# Editing a minibinder against a bacterial sliding clamp

We start with a helical minibinder of 78 residues, lying across the DNA polymerase III sliding clamp (beta) subunit of Micromonospora, a homolog of PCNA.

Here is the target: MTAVESELRSIGELARASGLTVSALRFYDRSGVLTPARVDPVTGYRWYTGDQVDPARLVAGLRRVGMPLAGIAEALRHRHRPAEVHRLLDAHLRRLEDGLVDARRELSRIRRLIDPEETTVTTRLVLSRTDLADAVAAVRFAVGADPALPALSGVLLSIEPDGVHLFATDRHRLAVARVDASVDGPPVGALLPVDAVDELPALLDTDAVIVDVVVADRVTFSVADRTLTVTALPYDFPDYRRLLRAQVGDAPAYRIPVDGTALRAALTADGVRVCHRAHDGVAHEVVALGLDGRGELRLVDPAADGADDGLRVGVNREYLLDALDAGGDQLVLELDGPITPLAVRRADDAHAFSILMPVRL

And here is the starting design: GKKSDEEIEDAAESLREKLEEEYGEDNMLFVAYFIYSGPDGFVEELLEDDDSAFDGFSKDDLKEALRKLLEKLLDENQ

In silico complex, binder last:
Amino acid sequence: MTAVESELRSIGELARASGLTVSALRFYDRSGVLTPARVDPVTGYRWYTGDQVDPARLVAGLRRVGMPLAGIAEALRHRHRPAEVHRLLDAHLRRLEDGLVDARRELSRIRRLIDPEETTVTTRLVLSRTDLADAVAAVRFAVGADPALPALSGVLLSIEPDGVHLFATDRHRLAVARVDASVDGPPVGALLPVDAVDELPALLDTDAVIVDVVVADRVTFSVADRTLTVTALPYDFPDYRRLLRAQVGDAPAYRIPVDGTALRAALTADGVRVCHRAHDGVAHEVVALGLDGRGELRLVDPAADGADDGLRVGVNREYLLDALDAGGDQLVLELDGPITPLAVRRADDAHAFSILMPVRL
Amino acid sequence: GKKSDEEIEDAAESLREKLEEEYGEDNMLFVAYFIYSGPDGFVEELLEDDDSAFDGFSKDDLKEALRKLLEKLLDENQ
């Protein structure tokens, strides 16, 4: 008898040592995920080794949190590479968080169905007046103006436990801002019509420090003695917060510090090289962004064949100017390639940024 | 898995239909971009769905179909 065989365990012993049931271990044997070291050819009795206790405990933990079978198998294959397992766990945690948000929304709908008089769910926020005003200013430019696309004619408030995101898009650029807030009540989204958004600067033009926001059947902003009550638009608007959060930890290929004033001057200079593209029946000027030999951002010829150039990204000139105006003087431009968007971020504040879809050159 | 160009094209159209149903037509470009550029979890979630449109696809195959979808959306947006 070898040392390995003296450490053999029955399926029942492995179940007790790992926290899995015997039936779960049989399932994992059948699926090839965790198979016995030996099966008696006459009786079919399953024997496991002591080395299988830790893998079985990993399976038990992942099972308890609802990891799909494929994810459990992948975690076992990579169990000696902690970075790979950490990525799997983080991805699963995000799926659970997203599922919780979806479940809360559905349960709120069900409560309203069962008891219309008690289903008025209220979420209350308290936040900085200046932060809200800055956030509105950071995203307003990206609100869609096409009356055929009314779902884009507003700003989404996406309310989370400790803050709110503002999102606006016209299909060509997306602007994002986040404001910390004291929140009481469930997460909720509300798509504010652009006419109401345009009233916010005047409402917020006061010395008060705090804005109260109440989200119920309508959205009410209160600051000092002023109020604005808004009916949210009844259209679906993607909660970009989930999509953006999933990208945490991913780095773009290029992060380029830029002087916003200098780039604006280059974009508006006499002789700036443009090409023309049309979208929605409207012609737009397109500039090409690239890097010089020192890795610094420069405007390049949009008509060049590009055979000896590295990065060439086409962007709408006016949309880039809008993003610069919203972003201020000290910026970071994030680029990945000609089919990925350009991000424009403040160097000192990651909470407000915009992204522009590229234009094919 | 290596899929043919035709199979990748068909998958790109299936992805478009699926994403339009979930997110709406008006946001497709940004939705497709975020899914294409995001971690493999979005792609793995699509593959774990019992939707037969992606049976036999590897992660790489589905990423290629997403790339094709994104390129089509960019061309349509010009």

Nothing here is measured: the structures are predicted, and each edit's effect is inferred from the computed interface.

The binder's second helix makes much of the contact. Its Phe30 sits against the target's Arg171 through Leu174, along with Tyr240, Ile355 and Met357. A turn further on, the binder's Phe34 meets a largely hydrophobic patch including Leu174, Leu243 and Leu244, while its Tyr33 rests on the target's Thr340 and Pro341. The binder's fourth helix and tail run past the clamp's Ile339 and Arg360.

Each design is made from the best one so far, which we call the template. Any residue numbered above 78 belongs to the target.

1. With valine 31 to phenylalanine, phenylalanine 34 to isoleucine and glutamate 48 to isoleucine, predicted binding comes out weaker than for the template. On the second helix, Phe31 adds contact with Asp239 and Tyr240, but Ile34 keeps only Tyr240 and Leu243, giving up Leu174, Leu244, Gln247 and Ile355. On the third helix, Ile48 stays against the target's Pro68 and adds Arg95. The binder's Asn27 also loses its hydrogen bond to Tyr240. We cannot single out one edit as the cause, and none is kept.

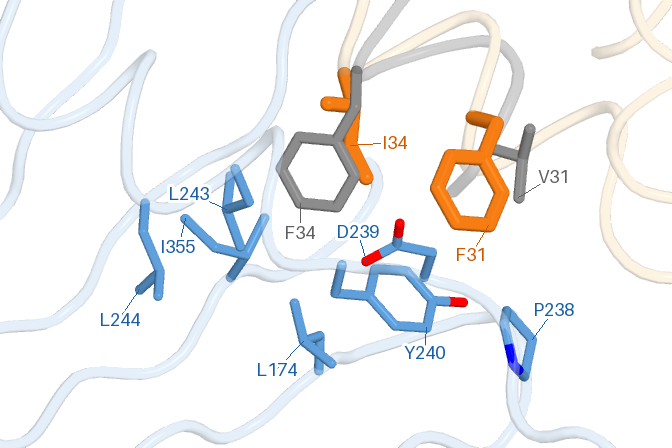
Phenylalanine 34 to isoleucine and valine 31 to phenylalanine, with old side chains gray, new ones orange, and target residues, including Pro238, Tyr240 and Leu243, blue. Dashes in these pictures mark polar contacts in a single prediction; the discussion ignores those that don't recur across predictions.

2. After tyrosine 33 to glycine, computed affinity for the target improves. The ring that lay on Thr340 and Pro341 is gone, and glycine only grazes Pro341 and Met357. But look at its neighbors: the binder's Phe34 now reaches Pro341, though it leaves Leu174, and Tyr36 meets Ile339 and Thr340. Removing bulk may let the helix settle against this target loop. Gly33 enters the template.

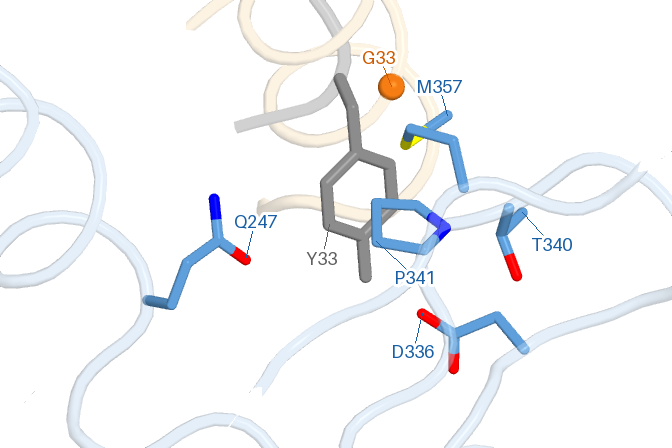
Tyrosine 33 to glycine, beside the target's Thr340, Pro341 and Met357.

3. When we change glycine 38 to asparagine, the modelled complex is tighter. In the loop just after the second helix, glycine hardly reached Gln247. Asparagine makes a hydrogen bond to the backbone of Ala246 and lies against Asp250, so its amide plausibly secures this polar edge of the site. We carry Asn38 forward.

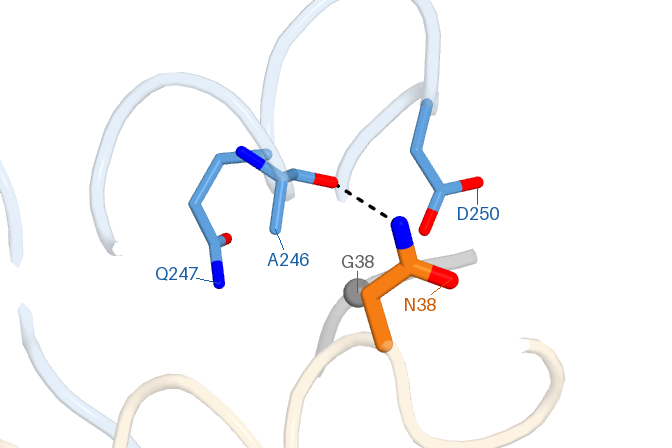
Glycine 38 to asparagine, with the target's Ala246, Gln247 and Asp250.

4. With leucine 29 to tyrosine, binding is predicted to be far weaker than for the template. Both side chains reach from the second helix to Met357, and tyrosine even adds a hydrogen bond to the backbone of Pro358. However, the binder's Phe30 loses His172, and its Glu71 loses Arg360. Perhaps the larger ring disturbs the surrounding fit. Leu29 stays.

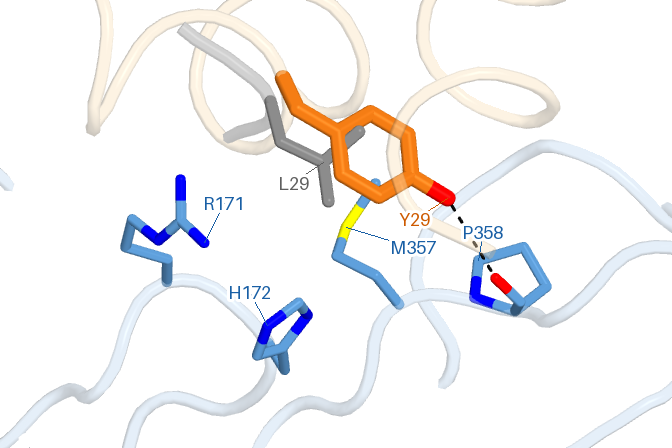
Leucine 29 to tyrosine, near the target's His172, Met357 and Pro358.

5. Expected affinity after glycine 33 to tryptophan is sharply reduced. Where glycine made little contact, tryptophan spreads over Ile339, Thr340, Pro341, Met357 and Pro358, and hydrogen-bonds to the Ile339 backbone. Meanwhile, the binder's Phe30 comes off Met357 and Phe34 comes off Pro341. As with tyrosine, a large ring here seems to make its own contacts at its neighbors' expense. We keep glycine.

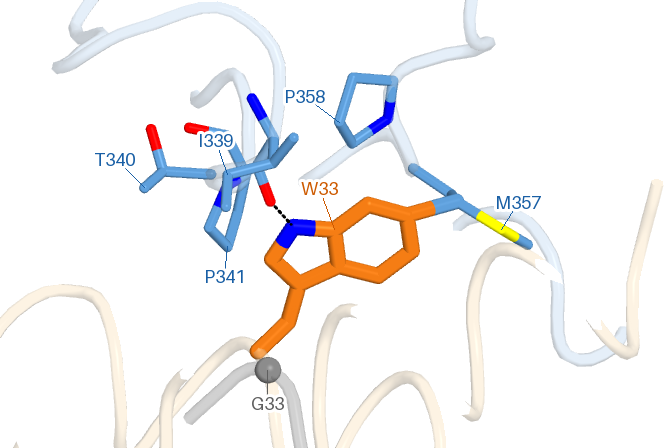
Glycine 33 to tryptophan, with the target's Ile339, Thr340, Pro341, Met357 and Pro358.

6. When valine 31 to alanine and serine 37 to arginine are introduced, the predicted complex is tighter. Alanine touches Leu243, as valine did in the template. At the end of the second helix, serine only skimmed the target, whereas arginine forms salt bridges with Asp250 and Asp336 and hydrogen-bonds to Gln247 and the Asp250 backbone. A long, positive side chain suits this acidic patch and is the likelier contributor, although this design does not separate the edits. Both join the template.

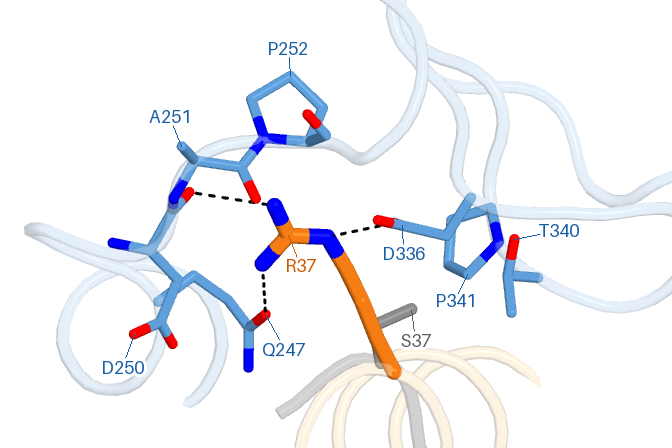
Serine 37 to arginine, among the target's Gln247, Asp250 and Asp336.

7. With asparagine 27 to methionine, alanine 31 to phenylalanine and phenylalanine 34 to glutamine, computed binding comes out about equal to the template's. All lie on the second helix. Met27 trades the hydrogen bond to Tyr240 for contact with Phe167 and Leu243, Phe31 adds Arg242, and the binder's Glu25 pairs with Arg171. Against that, polar Gln34 scarcely engages the target, and Phe30 loses Tyr240 and Ile355. Gains and losses may cancel, and the template stands.

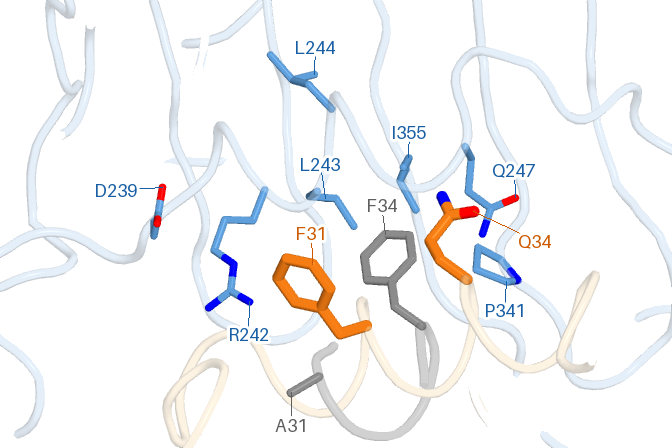
Phenylalanine 34 to glutamine and alanine 31 to phenylalanine, near the target's Arg242, Leu243, Gln247 and Pro341.

8. After aspartate 26 to valine, predicted affinity is unchanged. Aspartate, early in the second helix, sits at the fringe of the interface. Valine makes firmer contact, with Leu152, Arg171 and Pro238, but this extra nonpolar packing brings no evident benefit. Asp26 remains.

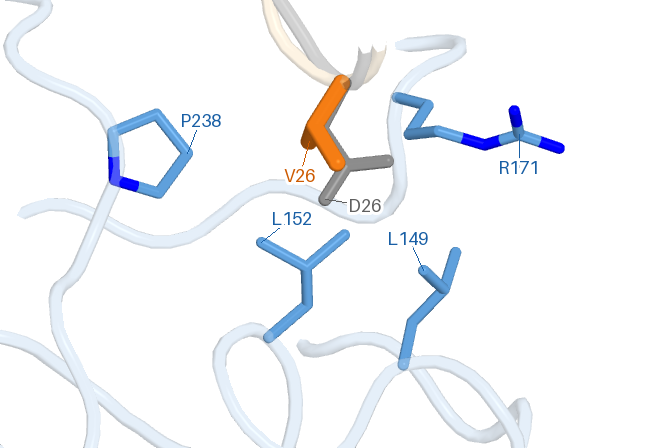
Aspartate 26 to valine, with the old binder overlaid on the new pose, beside the target's Leu152, Arg171 and Pro238.

9. When the edit is aspartate 26 to glutamate, the modelled complex is about as tight as before. The longer acid leans on Arg171 and Pro238, which aspartate only brushed, yet forms no salt bridge. This position appears tolerant, and we leave the template alone.

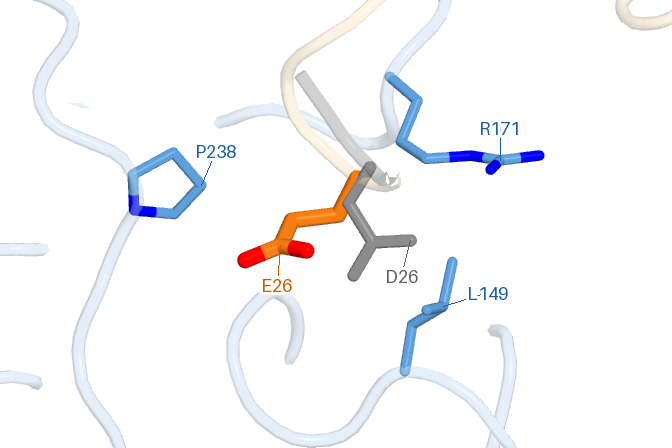
Aspartate 26 to glutamate, with the target's Leu149, Arg171 and Pro238.

10. With asparagine 27 to methionine and phenylalanine 34 to methionine, predicted binding roughly matches the template's. Met27 lies along Pro238, Asp239, Tyr240 and Leu243, without asparagine's hydrogen bond. Met34 retains Gln247 and Pro341, and exchanges Leu244 and Ile355 for Leu243. These flexible, nonpolar chains seem to offer an even trade, and neither is adopted from this design.

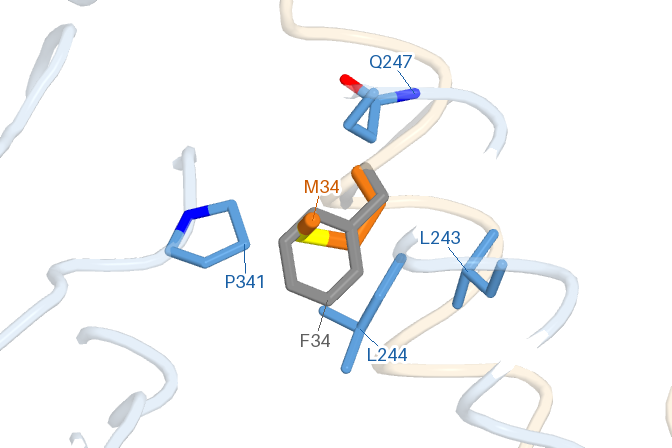
Phenylalanine 34 to methionine, with the old binder overlaid on the new pose, near the target's Leu243, Leu244, Gln247 and Pro341.

11. Computed affinity after arginine 67 to valine is greatly reduced. This fourth-helix position has only glancing contact with Ile339, before and after. Elsewhere, the binder's Arg37 loses its hydrogen bond to the Asp250 backbone, while Asp26 gains a salt bridge with Arg171. The contacts do not explain so large a drop. Valine's poor fit to helices is one possibility. We retain Arg67.

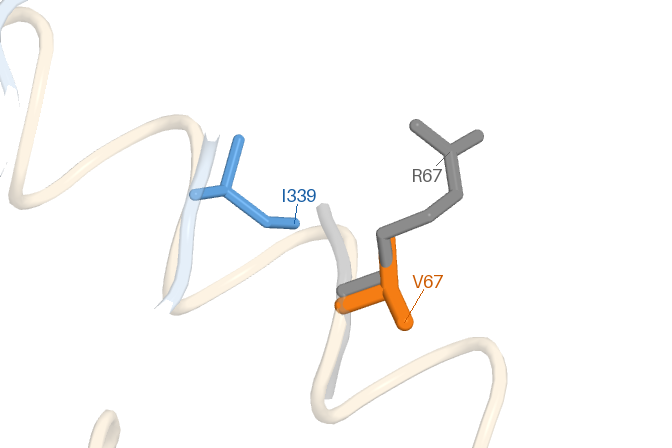
Arginine 67 to valine, beside the target's Ile339.

12. When we introduce aspartate 26 to tyrosine, glycine 33 to tryptophan and asparagine 38 to isoleucine, the predicted complex is far weaker. The binder moves on the clamp, with Tyr26 against Leu152, Arg171 and Pro238, and Trp33 against Leu243, Pro341 and Ile355. Ile38 touches Ala246 but lacks the hydrogen bond that asparagine was making to Asp250, and Phe30 loses Arg171 and His172. Tryptophan is a natural suspect, given its effect alone, though the other edits may contribute. All are discarded.

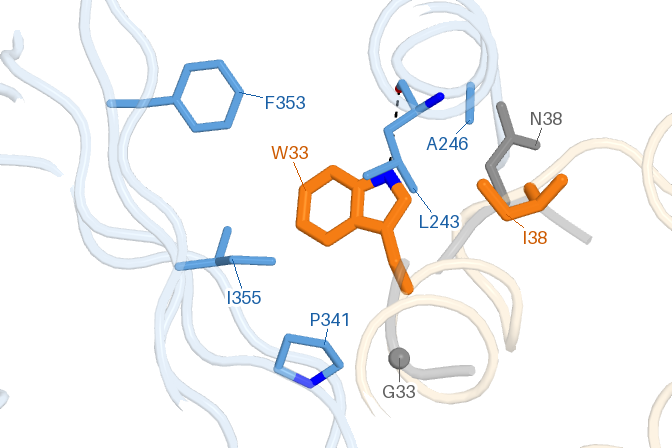
Glycine 33 to tryptophan and asparagine 38 to isoleucine, with the old binder overlaid on the new pose, near the target's Leu243, Ala246, Pro341 and Ile355.

13. With arginine 37 to histidine, modelled binding comes out weaker than for the template. Histidine hydrogen-bonds to Asp336, but the salt bridges disappear, as do the hydrogen bonds to Gln247 and the Asp250 backbone. Since histidine is shorter and mostly uncharged, this supports the idea that reach and positive charge matter here. Arg37 stays.

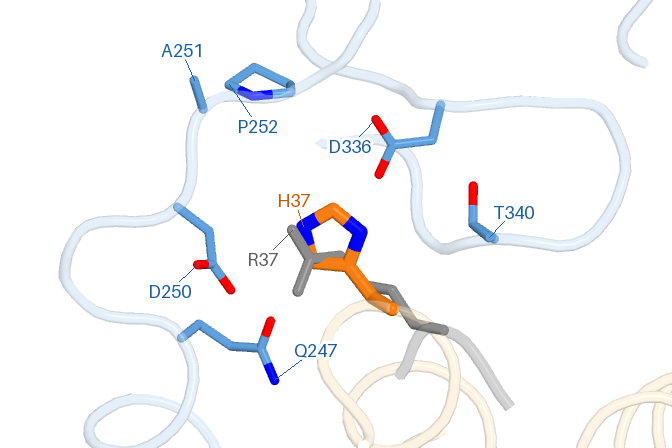
Arginine 37 to histidine, among the target's Gln247, Asp250 and Asp336.

14. After glutamate 21 to aspartate, phenylalanine 34 to methionine and isoleucine 35 to alanine, predicted affinity improves. The binder reseats itself, and Met34 gains Leu174, Tyr240 and Leu243 while keeping Leu244 and Ile355 and leaving Gln247 and Pro341. Next door, Ala35 just brushes Leu243, where isoleucine had no consistent contact. On the first helix, position 21 has no steady partner either way, but Tyr23 gains a hydrogen bond to the Asp239 backbone. Met34 brought no net gain alongside Met27, so any benefit may depend on its neighbors. We keep all these edits.

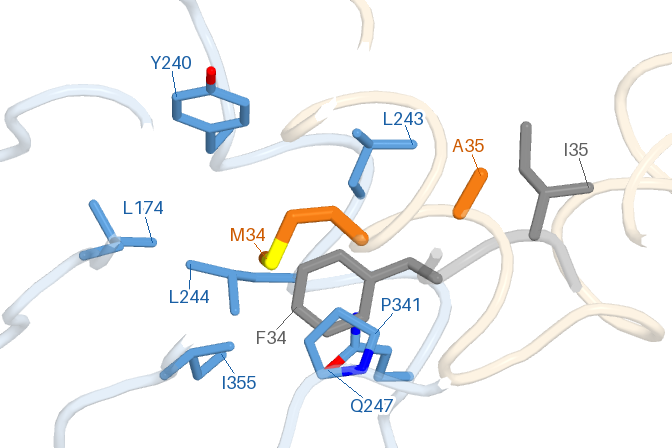
Phenylalanine 34 to methionine and isoleucine 35 to alanine, with the target's Leu174, Tyr240, Leu243, Leu244 and Ile355.

That last design is the best overall, with a confidently modelled interface and far better predicted binding than the start. It carries Asp21, Ala31, Gly33, Met34, Ala35, Arg37 and Asn38.

Here is its sequence: GKKSDEEIEDAAESLREKLEDEYGEDNMLFAAGMAYRNPDGFVEELLEDDDSAFDGFSKDDLKEALRKLLEKLLDENQ

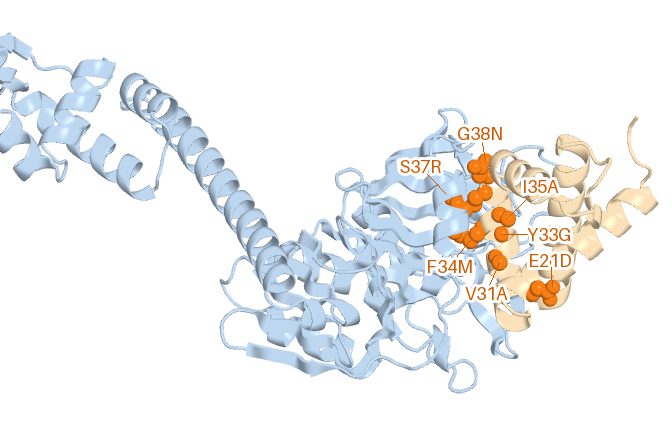
The whole final complex, with the target pale blue, the binder pale orange, and side chains that differ from the start as orange spheres.

So what does this clamp want? The predictions favor a helix presenting hydrophobic side chains to Leu174, Tyr240, Leu243, Ile355 and Met357. The binder's Phe30, never edited, is central, flanked by Leu29 and by methionine or phenylalanine at 34, although glutamine there is tolerated in one combination. They favor glycine at 33, apparently for clearance, a hydrogen-bonding asparagine at 38, and a long, positive arginine at 37, whose acidic partner in the final pose is Glu334.

They disfavor large rings at 29 and 33, histidine at 37 and valine in place of Arg67, and they show little return on extra contact at 26. Above all, they favor side chains that let the whole helix fit, even when a bulkier one would touch more of the target.